# Side-chain recognition in a minibinder for an archaeal acylphosphatase

The site on this acylphosphatase from Archaeoglobus posed a problem of mixed chemistry. Its strands, loops and helices placed aromatic and aliphatic groups among charged ones, so a 63-residue helical minibinder had to cover oily surface while leaving polar groups with partners or access to water.

Target sequence: MKKRILIGKVHDVGYRPYLLGLAESLEIERFFAENTFADGKQAVEILVDDEEDKVQLFIDIIKIKTPENAEVEQIAVEDYDGNVMKTESYYRYLQQCSWQRYSNLRRKYA

Starting binder sequence: SEEETVEEAIKILEKELGFKFNPGQVKFQKRVYKEIVKDAKELGISEEDTEEYFIDLIKDMYN

Folding the sequences together gives this model.
């Protein structure tokens, strides 16, 4: 089940770390999140791909729980027909320090 | 230019992965590319090798 979820009016609130933490706790295999704009307002776009029960549980939880100080006006859910990166790859890249990136390039090409 | 190079790499990725990226995915990839280019320039790595590294890195995220 592949879903695209758009959460509107989300500013300055650690929402992407929360969403990643939830995806990891539910063992969602494929997850991506990025800040975007919807109707001229800041939003968070989420892409998820896993078994129907896990994806539905993720959606149900985000509709009930939001980070402190989040001003969520709406949550839109639609089918997504593309691909979603591995949750592990998303997490690993975000946690990788600049020295690790530099060292990987140096080892391979320099 | 750097922008033209990353746009070409993204087209290659879309062709190889078999789907079109949405704006949020493109935003993420452009951010990744900028970080790689910065480090590659410091190491004297060619633009061609930098693009190859970026493409392989993004492909692995979907593997």
């Amino acid at each position: 089940m592949k879903k695209r979820i758009l959460i509107g009016k989300v500013h300055d609130v650690g929402y992407r770390p929360y969403l990643l933490g939830l995806a990891e706790s539910l063992e969602i295999e494929r997850f991506f999140a990025e800040n975007t704009f919807a109707d001229g307002k800041q939003a968070v776009e989420i892409l998820v791909d896993d078994e129907e029960d896990k994806v539905q549980l993720f959606i149900d939880i985000i509709k009930i729980k939001t980070p402190e100080n989040a001003e969520v006006e709406q949550i839109a859910v639609e089918d997504y027909d593309g691909n979603v990166m591995k949750t592990e790859s998303y997490y690993r890249y975000l946690q990788q320090c600049s020295w690790q990136r530099y060292s990987n390039l140096r080892r391979k090409y320099a | 230019s750097e922008e033209e190079t990353v746009e070409e790499a993204i087209k290659i990725l879309e062709k190889e992965l078999g789907f079109k990226f949405n704006p949020g995915q493109v935003k993420f990839q452009k951010r990744v590319y900028k970080e790689i280019v910065k480090d590659a320039k410091e190491l004297g790595i060619s633009e061609e090798d930098t693009e190859e590294y970026f493409i392989d890195l993004i492909k692995d995220m979907y593997n």

All structures and effects described here were computed, and none was confirmed by experiment. Each step made one change to the binder and was compared with the working design, the best obtained up to that point.

Step 1. Y62V replaced a tyrosine in the binder's third helix that lay against target N83, V84 and M85 and hydrogen-bonded through its backbone to target R30. The target was predicted to be held far more weakly, and the change was dropped. No reliable placement of the binder emerged. Valine was probably too short to cover the loop as the ring had.

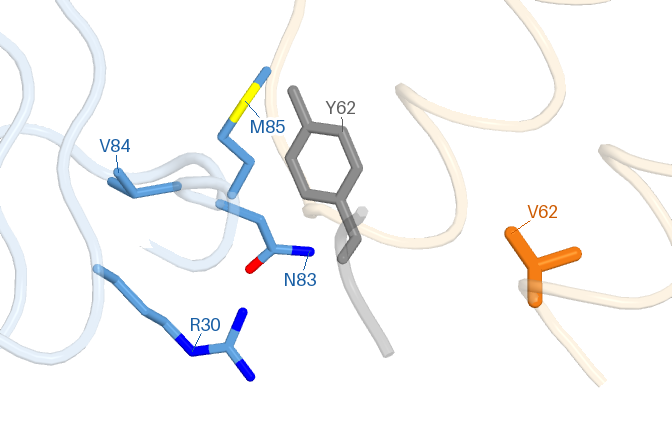
Y62V laid onto the earlier design's pose near target R30, N83, V84 and M85, with the old side chain gray, the new one orange and target residues blue. These views use one predicted model apiece and draw its polar contacts as dashes; the text counts only contacts that most of the models share.

Step 2. Y53I altered another third-helix tyrosine, which rested on target L105, K108 and Y109. Modelled binding fell, and the tyrosine stayed. Isoleucine reached only Y109, while binder E35 lost its hydrogen bond to target Y93 and nearby packing shifted. A compact, branched side chain apparently could not span this stretch of target helix.

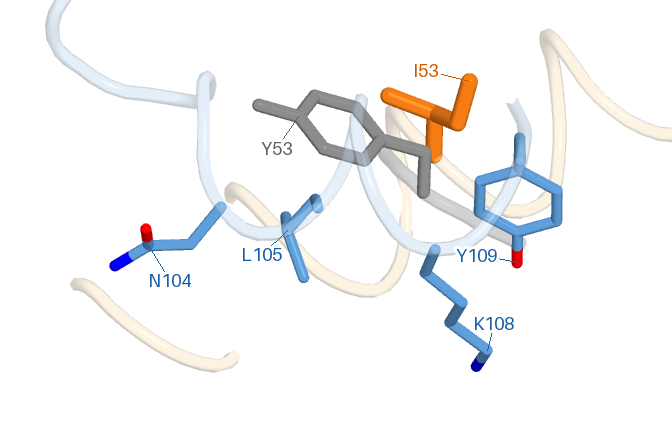
Y53I with target N104, L105, K108 and Y109.

Step 3. E35G removed a second-helix glutamate that formed a salt bridge with target R101 and a hydrogen bond with target Y93. Engagement likely intensified, and the variant became the working design. The glycine backbone hydrogen-bonded to R101; binder D39 also met R101, and binder F28 reached target Y90, although binder M61 left Y93. Making room for the arginine may have been worth more than an exposed salt bridge.

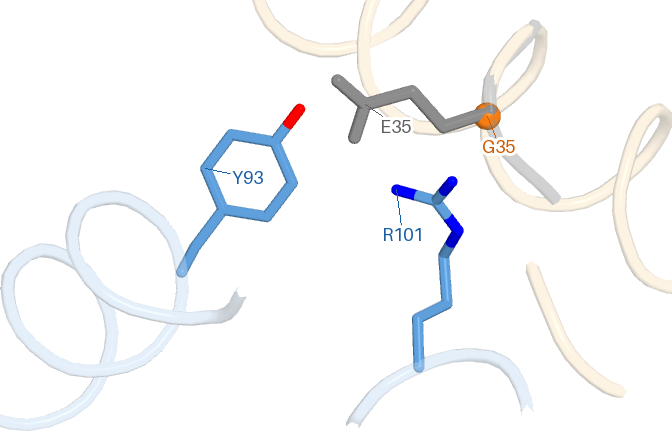
E35G with target Y93 and R101.

Step 4. Y53L put leucine in place of the ring that lay across target L105, K108 and Y109. The resulting binder had a weaker predicted grip and was set aside. Leucine kept L105 and Y109 but missed K108, and binder G35 and D39 lost target R101. Both aliphatic replacements had fallen short, suggesting that tyrosine's breadth or hydroxyl mattered beyond simple hydrophobicity.

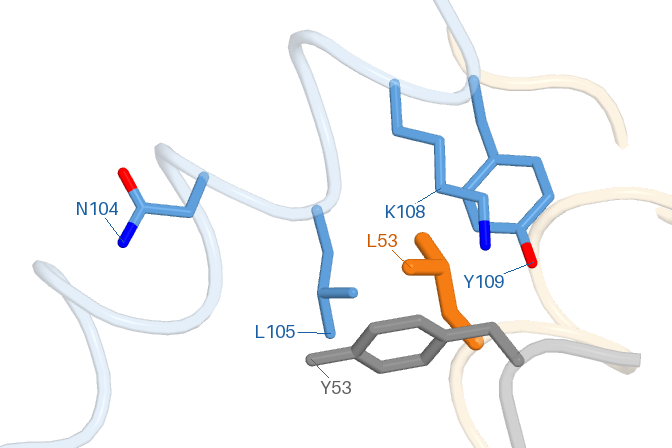
Y53L with target N104, L105, K108 and Y109.

Step 5. G24N added an amide to the second helix, where glycine only grazed target F32, E34 and E45. The target was expected to be held about equally tightly, so glycine remained. Asparagine touched E34 and hydrogen-bonded to target T36 and E45, while binder F19 lost target G82. The new bonds may only have repaid the cost of taking these polar groups out of water.

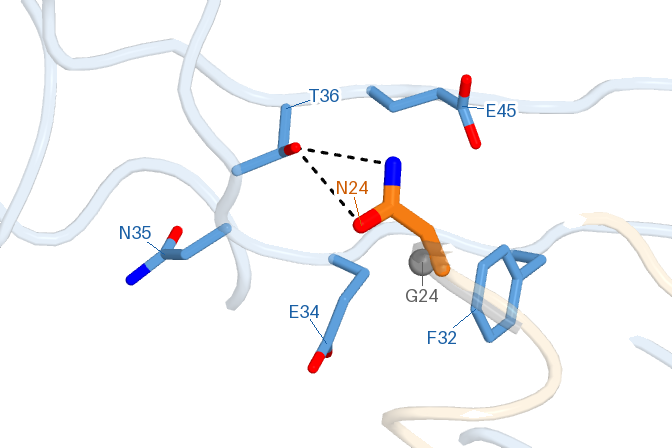
G24N with target F32, E34, N35, T36 and E45.

Step 6. Y62H placed a smaller, more polar ring where tyrosine covered target N83, V84 and M85. Computed binding dropped, and the change was not kept. Histidine retained N83 and M85 and hydrogen-bonded to the former, but the V84 contact and the backbone bond to target R30 disappeared. The loss was milder than with valine, as though a smaller ring did part of tyrosine's work.

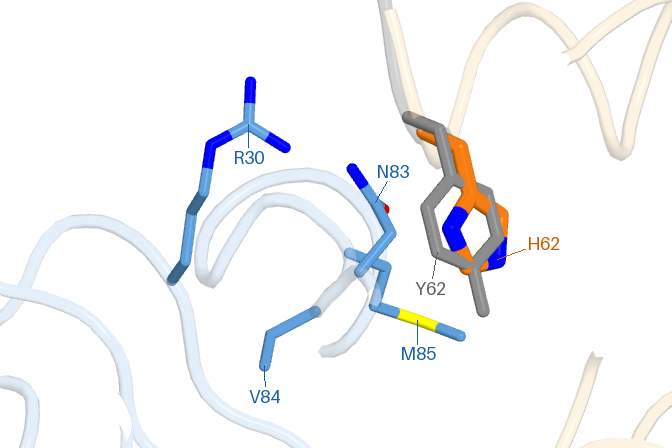
Y62H with target R30, N83, V84 and M85.

Step 7. M61E put a charge in place of a third-helix methionine that lay on target M85 and S89 and shared a backbone-to-backbone hydrogen bond with target K86. Predicted engagement faded sharply, and methionine was retained. Glutamate preserved all of these contacts, so their presence alone did not explain the result. A plausible cause was the cost of stripping water from a carboxylate beside the nonpolar M85.

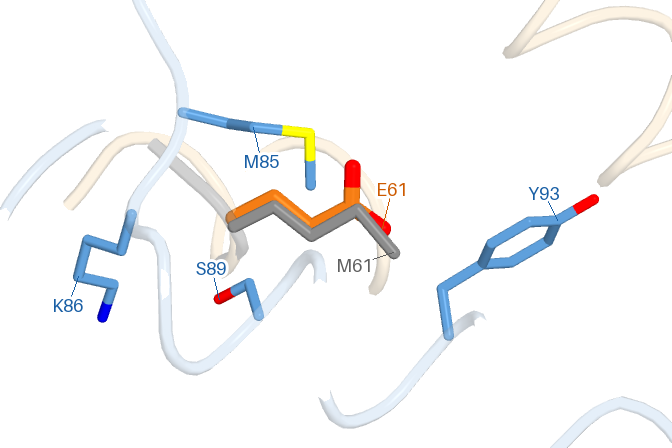
M61E with target M85, K86, S89 and Y93.

Step 8. Q25Y replaced a second-helix glutamine that leaned on target F32 and L47 and hydrogen-bonded to target Y80 and the backbone of N83. This binder gripped far worse in the model and was discarded. It adopted a different pose, with the tyrosine against target P17 and L20. The original niche presumably needed a slender amide whose bonds a bulky ring could not reproduce.

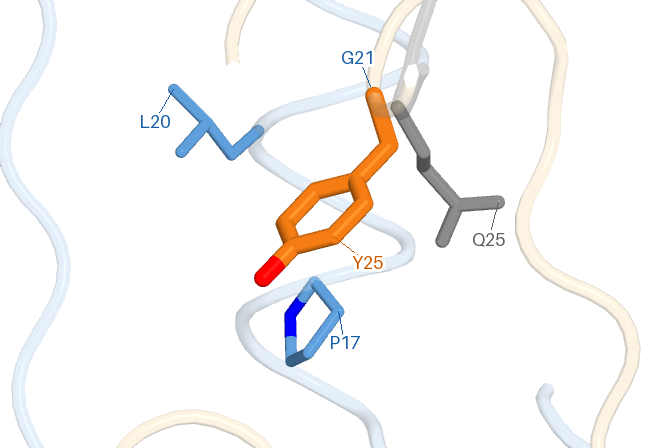
Q25Y with target P17, L20 and G21, the old binder laid onto the new pose.

Step 9. R31H exchanged a second-helix arginine that formed a salt bridge with target E34 but sat near the like charge of target R16. The predicted hold was essentially unchanged, and the working design stood. Histidine merely brushed target Y93. Losing an attraction and a repulsion together may have left the balance where it was.

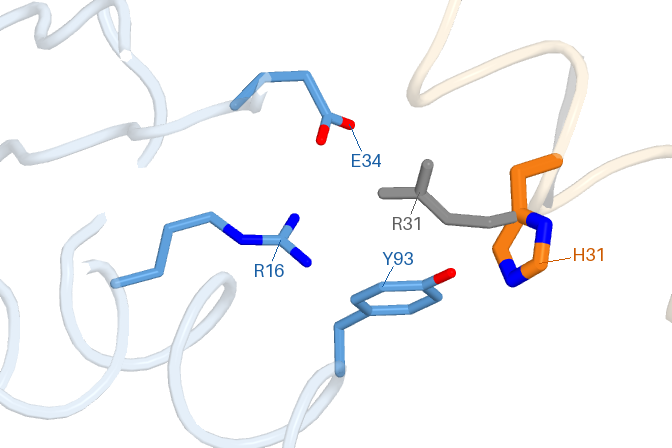
R31H with target R16, E34 and Y93.

Step 10. D60N neutralized a third-helix aspartate whose backbone hydrogen-bonded to target K86. Modelled binding held steady, and the change was not adopted. Asparagine had only faint contact with target K86 and S89. Neither the charge nor that backbone bond seemed to contribute much.

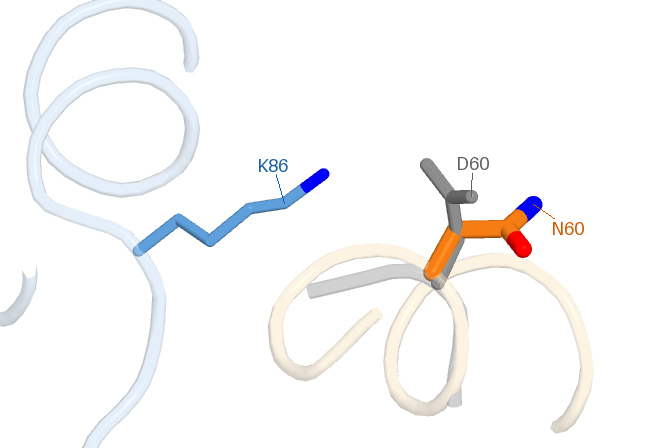
D60N with target K86.

Step 11. F19K introduced lysine into a binder loop where phenylalanine lay against target G82 and N83. Computed engagement weakened greatly, and phenylalanine stayed. The binder no longer settled into a dependable pose. A flat ring can rest on the backbone exposed at a glycine, and a flexible, charged chain was probably a poor substitute.

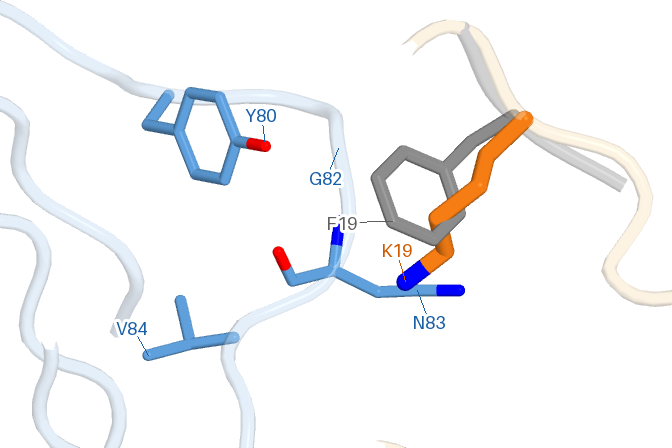
F19K laid onto the earlier design's pose near target Y80, G82, N83 and V84.

Step 12. F28L reduced a second-helix residue seated among target F32, M85, Y90 and Y93. The predicted grip worsened, and the variant was set aside. Leucine touched the same partners, although binder contacts with target R101 and L105 loosened farther along the helix. It may have filled this aromatic hollow less completely, without the ring-to-ring interactions open to phenylalanine.

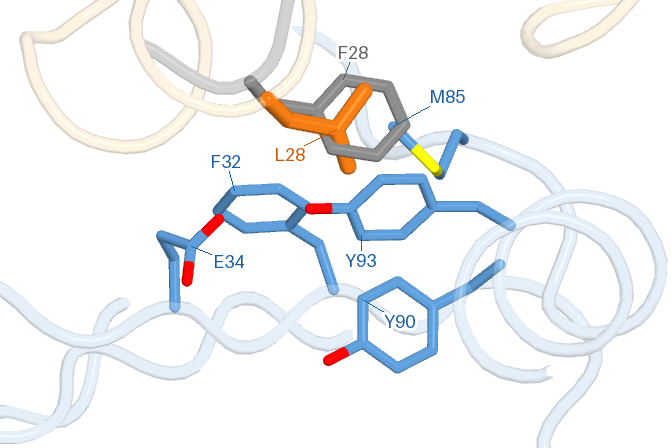
F28L with target F32, E34, M85, Y90 and Y93.

Step 13. D60W installed a large ring at the aspartate whose backbone met target K86. The target was predicted to be held more weakly, so aspartate remained. Tryptophan lay on target S89, the K86 bond vanished, and binder Y53 lost target K108. Since asparagine had given up the same bond without penalty, bulk at this polar edge was the likelier cause.

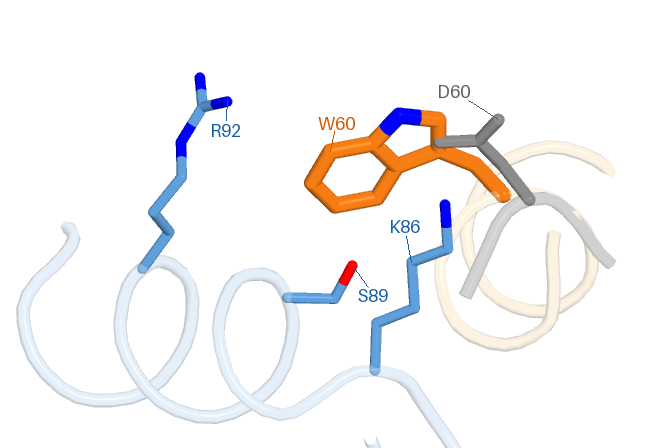
D60W with target K86, S89 and R92.

Step 14. G24M placed a long side chain at the glycine that skimmed target F32, E34 and E45. Computed binding dropped steeply, and the change was discarded. Methionine pressed on all three, but binder N22 lost its bond to E45, and binder F19 and F28 lost target G82 and Y90. Where the shorter, polar asparagine had been tolerated, methionine probably crowded the interface and screened the carboxylates from water.

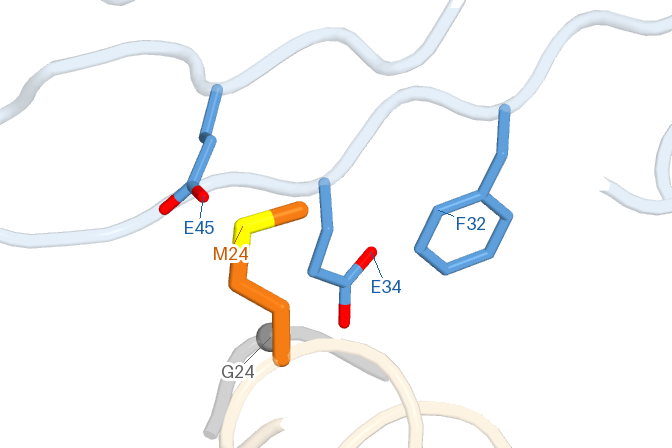
G24M with target F32, E34 and E45.

Step 15. N22F replaced a binder loop asparagine that hydrogen-bonded to target E45. Engagement likely faded, and asparagine was kept. The ring found target R4 and Y80, but the E45 bond was gone, as were some distant contacts with target R101 and L105. The added packing apparently did not make up for depriving the carboxylate of a partner.

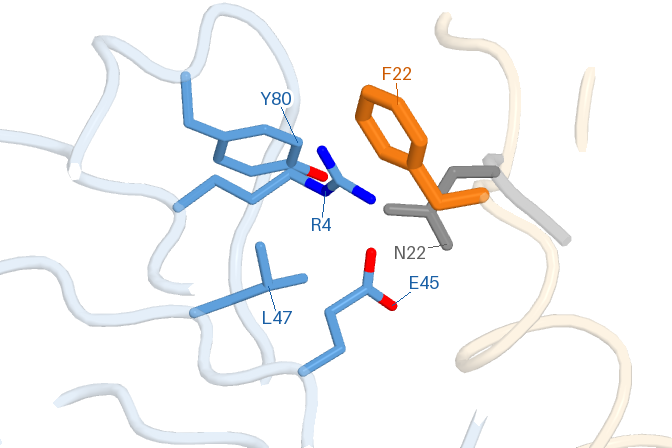
N22F with target R4, E45, L47 and Y80.

Step 16. E52D shortened a third-helix glutamate that scarcely reached target Y109. The predicted grip was about the same, and the working design was left alone. Aspartate made no lasting contact with the target, consistent with a peripheral position that had little to lose.

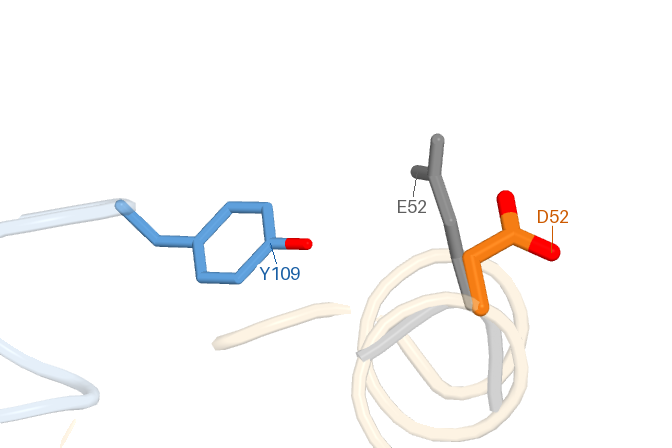
E52D with target Y109.

Step 17. L57Y enlarged a third-helix leucine that had touched target Y93 at the start but had no persistent partner in the working design. The target was predicted to be held more tightly, and the change was carried forward. Tyrosine lay against target Y93 and Y102 and hydrogen-bonded to the backbone of target R101. Binder V32 and I36 also engaged Y102, and binder L17 bonded to target N83, although the G35 bond to R101 and some packing were lost. The ring seemed to fill unused space while giving its hydroxyl a partner.

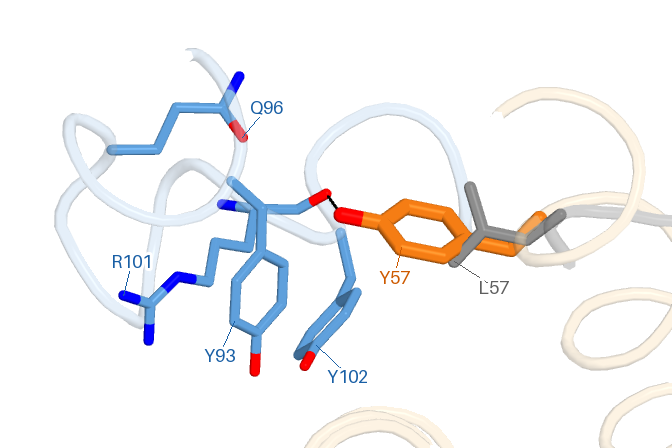
L57Y with target Y93, Q96, R101 and Y102.

Step 18. Y62S left only a small hydroxyl-bearing side chain where the ring had covered target N83, V84 and M85. Modelled binding fell sharply, and tyrosine was retained. As with valine, no trustworthy pose was found. Together with the smaller loss for histidine, this pointed to broad ring contact as the main requirement.

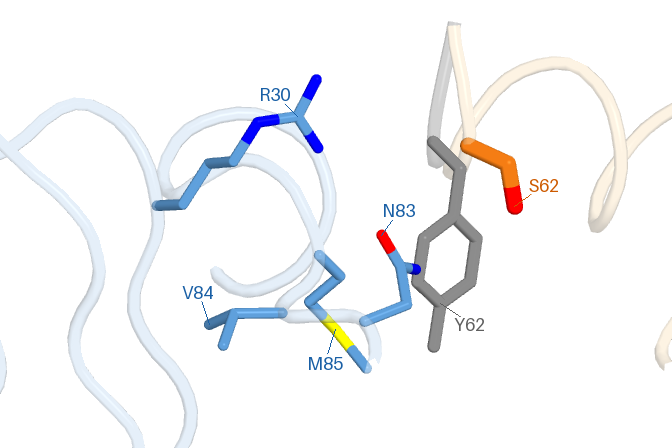
Y62S laid onto the earlier design's pose near target R30, N83, V84 and M85.

Step 19. G24A added a methyl group at the glycine lying just off target F32, E34 and E45. Engagement likely remained steady, and glycine was kept. Alanine touched E34 and E45, while binder L17 lost its bond to target N83. The gap apparently had room for alanine or asparagine, though not for methionine, and offered no reward for filling it.

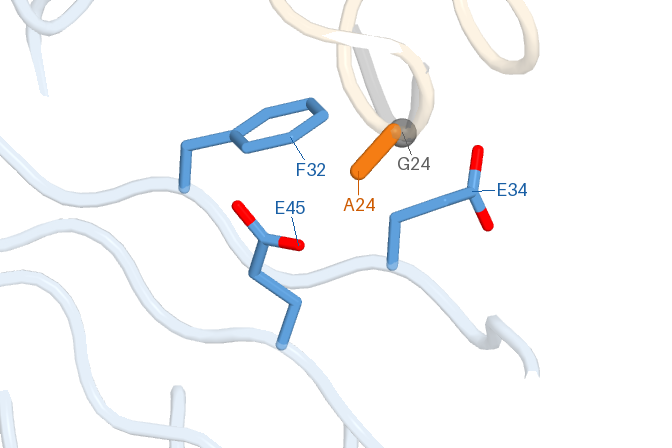
G24A with target F32, E34 and E45.

The best design carried E35G and L57Y. It was predicted to bind better than the starting binder, and its interface was modelled with confidence.

Final binder sequence: SEEETVEEAIKILEKELGFKFNPGQVKFQKRVYKGIVKDAKELGISEEDTEEYFIDYIKDMYN

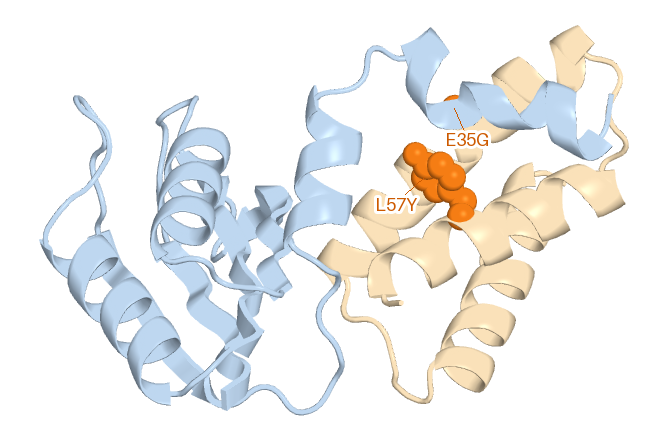
The whole final complex, with the target pale blue, the binder pale orange and the side chains that differ from the start as orange spheres.

The predictions favored broad aromatic side chains at the binder's main packing positions: F19 and Y62 on the target loop from G82 to M85, F28 beside target F32, M85 and Y93, Y53 along target L105 and Y109, and Y57 against target Y93 and Y102. They also favored nonpolar methionine at binder position 61, next to target M85, and amides at 25 and 22 to hydrogen-bond with target Y80, N83 and E45. Glycine was preferred to glutamate at binder position 35, even at the cost of a salt bridge, and position 24 was best kept small. Binder positions 31, 52 and 60 tolerated modest substitutions without gain.

The predictions weighed against shrinking or charging the main packing residues, exchanging the hydrogen-bonding amides for rings, and adding bulk at binder positions 24 or 60. Extra contact alone was no guide: the one enlargement that improved predicted binding paired a ring with the target's own tyrosines and gave its polar tip a hydrogen bond.